Our starting design is a 66-residue minibinder, modelled with one strand and three helices lying against a uracil-DNA glycosylase-like domain-containing protein from an unclassified member of the Desulfurococcales.

Here is the target: MSRKNVFITNVVKCRPPGNREPYDDEIEACLPYLIKQIMLIKPKIIVTLGRVSTKTLCSITGLHFASMAKVHGSVRIAYLNNLEVKLIATYHPAAALYNPRLKLVLEKDFEIIAKVYRENLRSNKTYTLLDFFGKS

And here is the starting binder: QESDLLIVPPFDPGNPEEEAEDSDVEPINGPAARKRAAALSDEEIEEAAMRLLRELIRSVIEKALQ

Backbone model:
Amino acid sequence: MSRKNVFITNVVKCRPPGNREPYDDEIEACLPYLIKQIMLIKPKIIVTLGRVSTKTLCSITGLHFASMAKVHGSVRIAYLNNLEVKLIATYHPAAALYNPRLKLVLEKDFEIIAKVYRENLRSNKTYTLLDFFGKS
Amino acid sequence: QESDLLIVPPFDPGNPEEEAEDSDVEPINGPAARKRAAALSDEEIEEAAMRLLRELIRSVIEKALQ
């Protein structure tokens, strides 16, 4: 059984001119595509990088977003339609250029992501009553 | 039906300087770091950010796959 370990996608397909935050209508135009990708991939874990990606994913899953400082590194259960995912937010890697200490925060958050991903791999082993009783 | 890890990177930069300023993390060498980052083009910022992201993703895969 082949496995797709990591999939990377963008919230917005077009980069706005300059380093500005995208307008809400630019995000809304790309949102149906992002939702379609998520429903096709059916990930177990979604990692959002930066404020825009995190706000967008919180918006479509009904999770609260107060600030990156409050939410980063937290593992939260989210639902998109019938799909259950674990959502983990962290800072945009570019923020570490403006505050180098954020690189340490990113590394710590990615250690949390790695732990959750490893646990998810282990929990994907099939555990059924038949498996339990079938073992010798 | 293997589980997937989906990473949503931002080629929508938002405002990474504002994001760094809004963090609760006290900066090290803040004025010098901001001056160096302000001298970078958007492309240079994106390239440095993607380099760091690749390092972080590699670490996740290596730790998870053993």

The binder's strand slots between two target strands, with L5 and I7 making backbone hydrogen bonds to the N5 to T9 stretch, and L6 and V8 to the I45 to L49 stretch. Its first helix lies against the target's R51, Y91, A95 and Y98, and its second reaches L97, Y98 and P100. The long third helix presents a mostly hydrophobic face to the target from P93 through R118.

Nothing here has been made or tested: the structures and the binding effects are all predictions. Each variant is built on the best design so far, which we will call the template, and is compared with it.

Carrying E17K, the binder is predicted to be essentially unchanged in binding. This position in the first helix rests against the target's Y98, whether it holds glutamate or lysine. Both have a run of methylene groups that can lie on an aromatic ring, which may be why the charge matters so little. We keep the starting design.

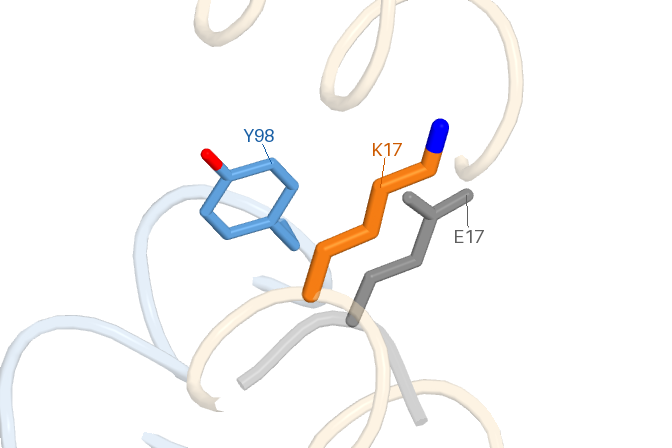
E17K beside the target's Y98, with the old side chain in gray, the new one in orange and target residues in blue. The close-ups each come from a single predicted structure, whose polar contacts are dashed; the text goes by what most predictions agree on, which may be fewer bonds.

D24S+I28L+D42E likely leaves complex formation unaffected. In the binder's middle loop, leucine takes over isoleucine's contact with the target's R101, and serine gives up a faint touch on A69 and Y91. Position 42, in the third helix, only grazes the target before and after. These are mild changes at the margins, and the template stays.

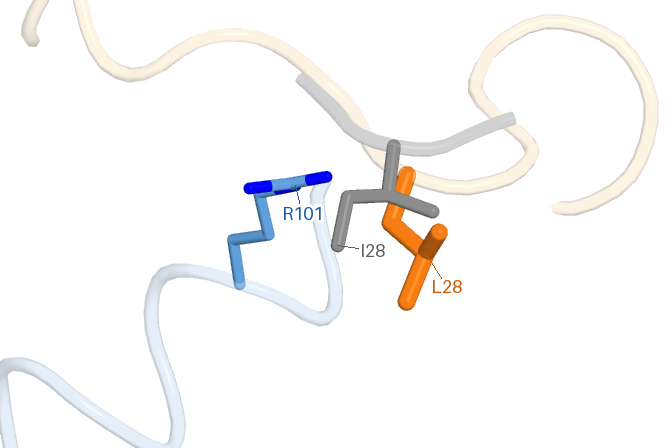
I28L next to the target's R101.

Scoring D24A+E26Q+A49F suggests about the same binding to the target. In the third helix, F49 keeps alanine's contacts with the target's P93 and A94 and extends to H92. In the loop, Q26 makes a backbone hydrogen bond to the target's R101, while A24 has no lasting contact. Meanwhile, binder V8 loses its hold on the target's V11 and S53, so gains and losses may cancel. We carry none of these forward.

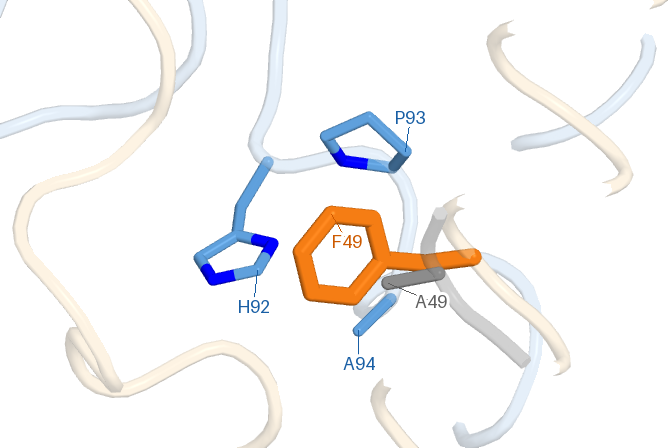
A49F with the target's H92, P93 and A94.

For variant L56F, the prediction is no real change in affinity. Leucine and phenylalanine both sit against L106, E107 and F110 on a target helix, although the neighbouring binder residue L53 loses contact with F110. The site seems to accept a larger hydrophobic group without rewarding it, and leucine stays.

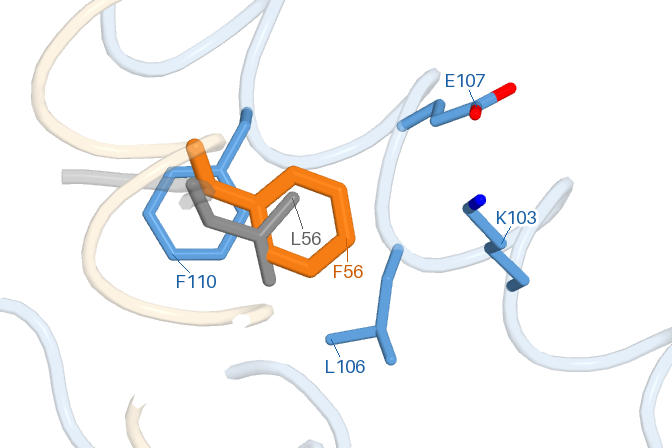
L56F among the target's K103, L106, E107 and F110.

Note that P10L+F11Y+A33V is expected to leave the complex much as it was. Just past the binder's strand, L10 loses proline's packing and backbone hydrogen bond with the target's H92. Y11 settles against the target's R15, and V33, in the second helix, adds Y98 to its contact with P100. It looks like an even trade, and the template is unchanged.

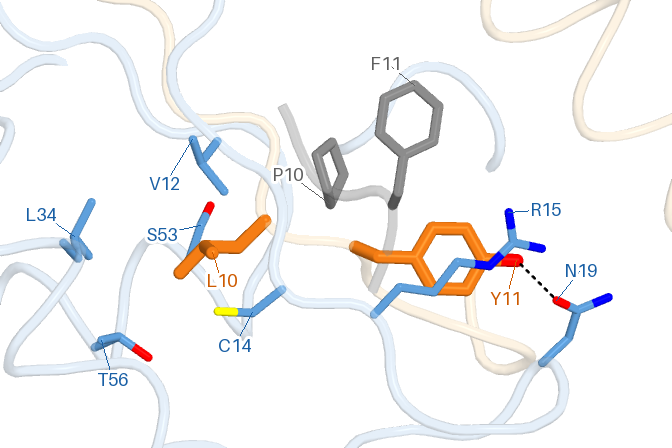
P10L and F11Y, with target residues including V12, R15, N19 and S53.

Carrying E2W+D4Q+F11N, the binder is modelled as binding about as well as the template. Near its N-terminus, W2 finds the target's N124. Q4 keeps the backbone pairing with the target's K44 and I45, packs against F7, I41 and P43, and hydrogen-bonds to the backbone of I41. N11 bonds to the backbone of the target's V12. These extra contacts bring no clear predicted benefit, and we leave the mutations behind.

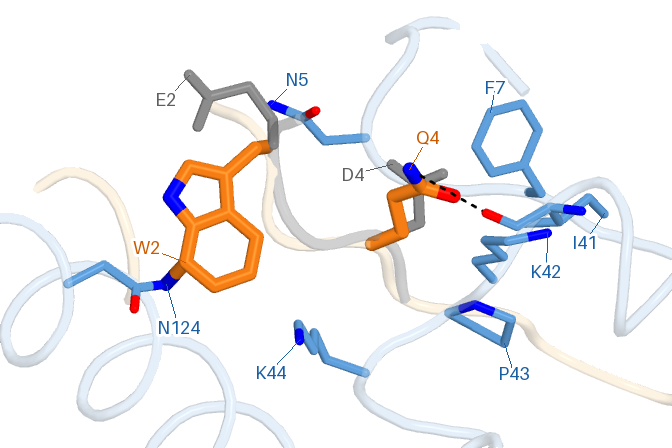
E2W and D4Q near the target's F7, I41, P43, K44 and N124.

P9M likely favors complex formation. The proline at the end of the binder's strand only brushes the target. Methionine makes backbone hydrogen bonds with the target's T9 and V11 and lays its side chain against L49 and H92, although binder V8 loses its bond to S53.

Think about what proline lacks: it has no amide hydrogen to donate, so it tends to interrupt strand pairing. Replacing it plausibly lets the pairing run further while adding hydrophobic contact. This single mutation gives us a new template.

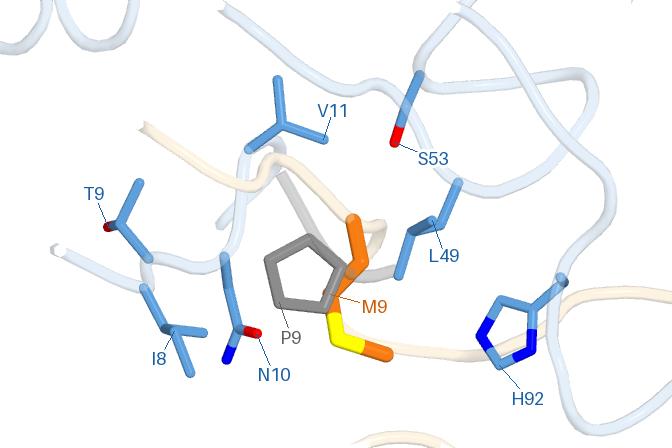
P9M with the target's T9, V11, L49 and H92.

Scoring P16S+E18A+L40H suggests poorer binding to the target. In the first helix, A18 loses glutamate's salt bridge with the target's R51, while S16 keeps proline's contacts with A94 and Y98 and adds A95. H40 gives up a light touch on the target's L97, and binder A37 loses L97 too. The missing bridge or a shift in helix packing could be responsible, but we cannot separate the mutations. We stay with the P9M template.

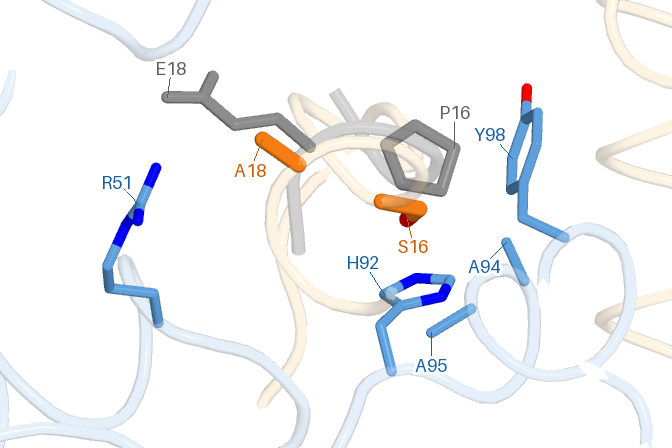
P16S and E18A near the target's R51, A94, A95 and Y98.

For variant L5F+L53I+L56V, the model gives a loss in affinity. F5 adds packing against the target's V47 but loses the backbone hydrogen bond with F7. In the third helix, I53 and V56 keep their partners and each reach a little further, yet binder L52 and V60 lose the target's P93 and A114. Weaker strand pairing is one possible cause, and placing beta-branched residues in a helix is another. The template holds.

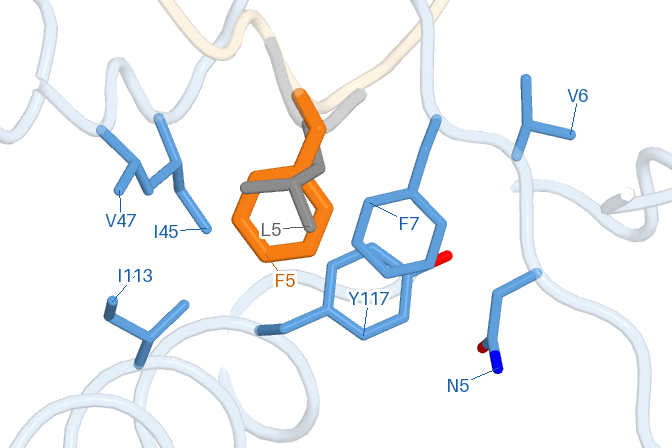
L5F among the target's F7, I45, V47, I113 and Y117.

E18L+A33G+L53F is expected to weaken the complex. L18 cannot form the salt bridge with the target's R51, and G33 has no side chain to rest on P100. F53 keeps the target's L49 but exchanges F110 for I8, while binder L5 loses I113. The larger ring may disturb the packing where the binder's strand and third helix meet the target, though either of the other mutations could contribute. We keep the template.

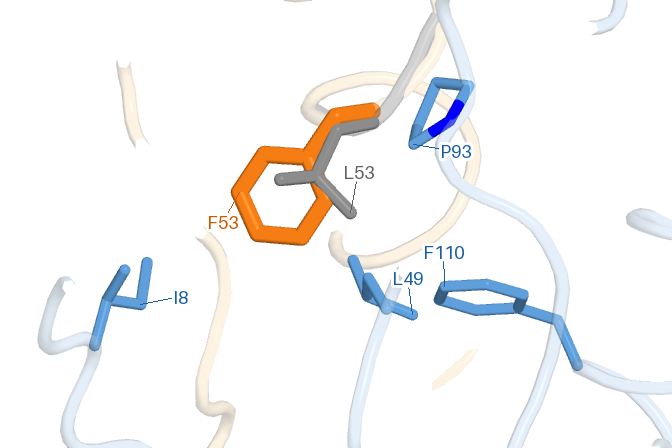
L53F with the target's I8, L49, P93 and F110.

Carrying E2S+E17I+I45M, the binder is predicted to be impaired in binding. S2 only skims the target, and I17 lies against Y98 as glutamate did. In the third helix, M45 spreads from the target's L97 onto A94 and Y98, while binder A20 loses Y98 and A37 loses L97. Perhaps the longer side chain crowds its neighbours off this patch, although it is not tested alone. These mutations are dropped.

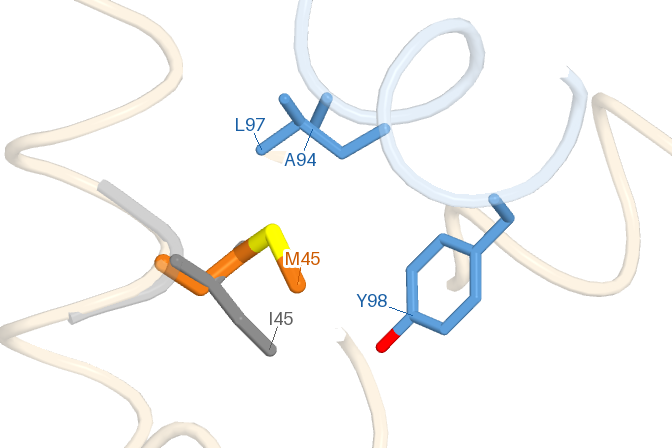
I45M against the target's A94, L97 and Y98.

E2L+E19D+I45Q likely disfavors complex formation. In the first helix, E19 packs against the target's G50, Y91 and A95 and hydrogen-bonds to the backbone of H92. The shorter aspartate exchanges all that for a salt bridge with R51. Q45 hydrogen-bonds to the target's Y98 but puts a polar amide beside the hydrophobic L97, and L2 makes only glancing contact. The new polar interactions may not pay for what is given up, and the template stays.

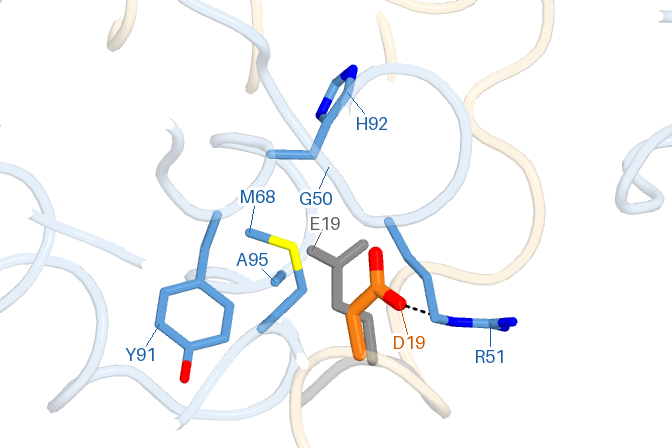
E19D with the target's G50, R51, Y91, H92 and A95.

Scoring E2L by itself suggests unchanged binding. Glutamate grazes the target's N5, and leucine grazes L40 and I41 instead, so neither is well anchored here. That points to E19D, I45Q or both as the source of the previous variant's predicted loss. We retain glutamate.

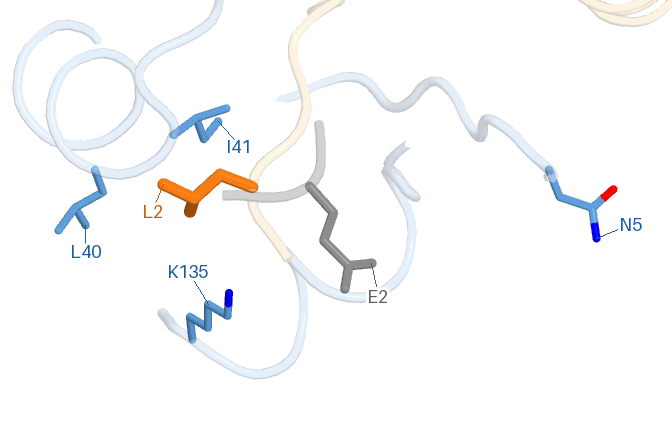
E2L near the target's N5, L40 and I41.

For variant S3A+L5I+F11A, the prediction is a gain in affinity. Where serine made only light contact, A3 packs against the target's K4 and F7 and makes backbone hydrogen bonds to R3 and I41. I5 pairs with the target's N5 as well as F7, and its side chain trades I113 for V6. A11 touches the target's N10 in place of R15. Even the unmutated E2 joins in, with a salt bridge to the target's R3 and a backbone bond to K4.

The binder's N-terminus appears to have zipped up along the target's. Isoleucine's preference for strands could help, but the credit belongs to the set, which becomes our template.

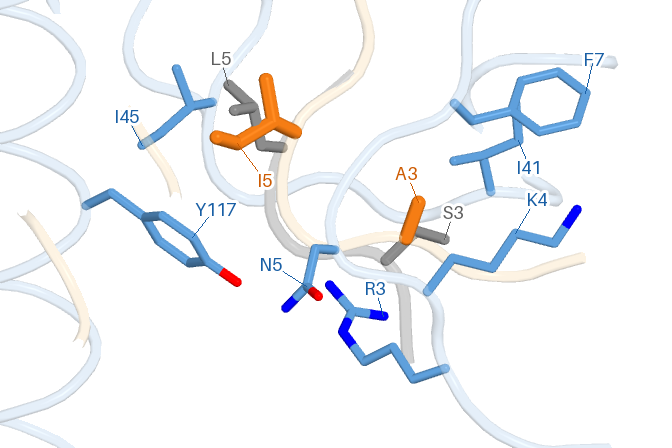
S3A and L5I with the target's R3, K4, N5, F7, I41 and I45.

D12G+A33D+E46Q is expected to strengthen the complex. G12, in the loop after the strand, only brushes the target's R15, N19 and H92. D33 rests on the target's P100 as alanine did, and position 46 has no persistent contact before or after. The contacts do not explain this one, although loop flexibility or charge balance might play a part. All three mutations enter the template.

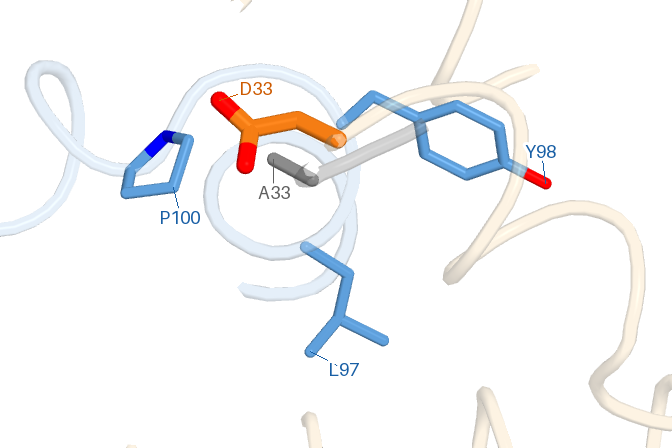
A33D near the target's L97, Y98 and P100.

Carrying Q1N+E18R+D42P, the binder shows little change in predicted binding. N1 loses glutamine's hydrogen bond to the backbone of the target's S2 and its packing with K4 and F7, while position 42 remains peripheral. In this template E18 already lacks a stable target contact, and arginine makes none either. That should make us wary of treating its earlier bridge to the target's R51 as essential. The template is unchanged.

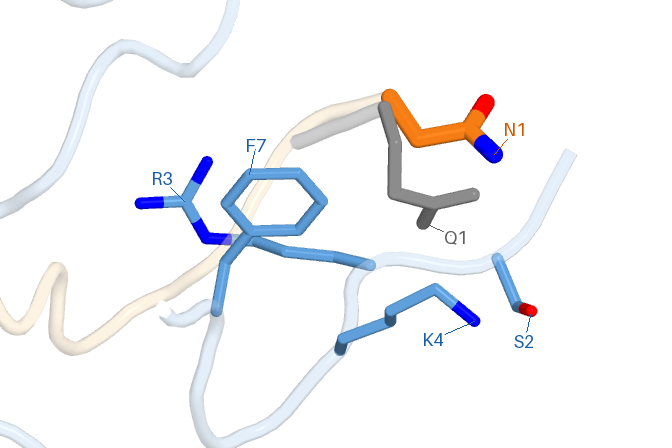
Q1N beside the target's S2, R3, K4 and F7.

V8L+P13G+A37V likely leaves complex formation unaffected. L8 preserves the strand's backbone bonds, while its side chain leaves the target's V11 for L34, I46 and T48. G13 loses proline's contact with the target's N19, and V37 covers L97 and Y98 as alanine did. The hydrophobic packing seems to be rearranged with no net benefit, so we keep the template.

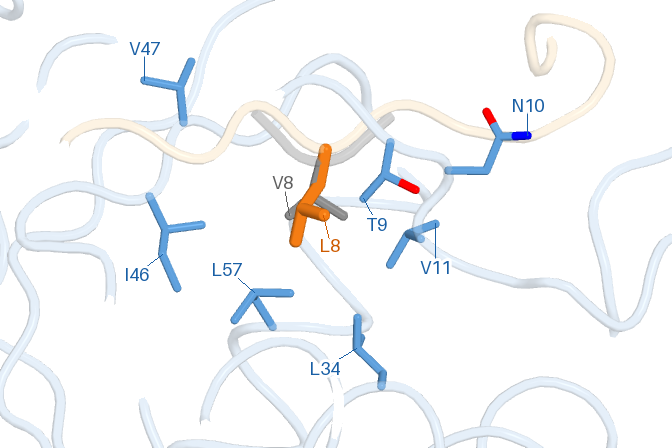
V8L among the target's V11, L34, I46, V47 and L57.

That brings us to the best design overall, S3A+L5I+P9M+F11A+D12G+A33D+E46Q. It is predicted to bind far better than the starting design, and its interface is modelled with confidence.

Its sequence is: QEADILIVMPAGPGNPEEEAEDSDVEPINGPADRKRAAALSDEEIQEAAMRLLRELIRSVIEKALQ

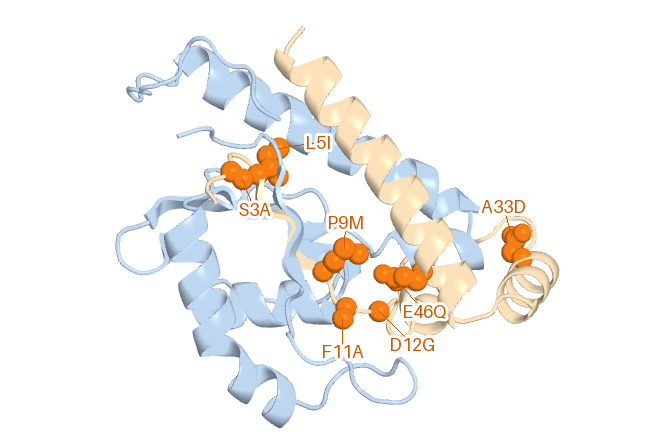
The whole final complex, with the target in pale blue, the binder in pale orange and the side chains that differ from the start as orange spheres.

So what does this target want? Above all, the predictions favor extended backbone pairing, from binder position 2 through 9, along the target's K4 to V11 stretch and its K44 to L49 stretch. They favor alanine at 3, aliphatic side chains from 5 through 8, and methionine over proline at 9, where it reaches the target's L49 and H92. P9M is the only predicted gain traced to a single mutation.

They also favor keeping the helices closely fitted: E19 long enough to pack against the target's Y91 and A95, I45 on L97 and Y98, and L52, L53, L56 and V60 forming a hydrophobic face from P93 to A114. Binder positions 17, 24, 28 and 42 look more forgiving.

The changes to be wary of are an aromatic ring at 5 or 53, a shortened acid at 19, and a longer or polar side chain at 45, bearing in mind that each lowers predicted binding only as part of a set. Elsewhere, added bulk or an extra salt bridge is no guarantee of a predicted gain, and the clearest benefit comes with a strand that pairs further along the target.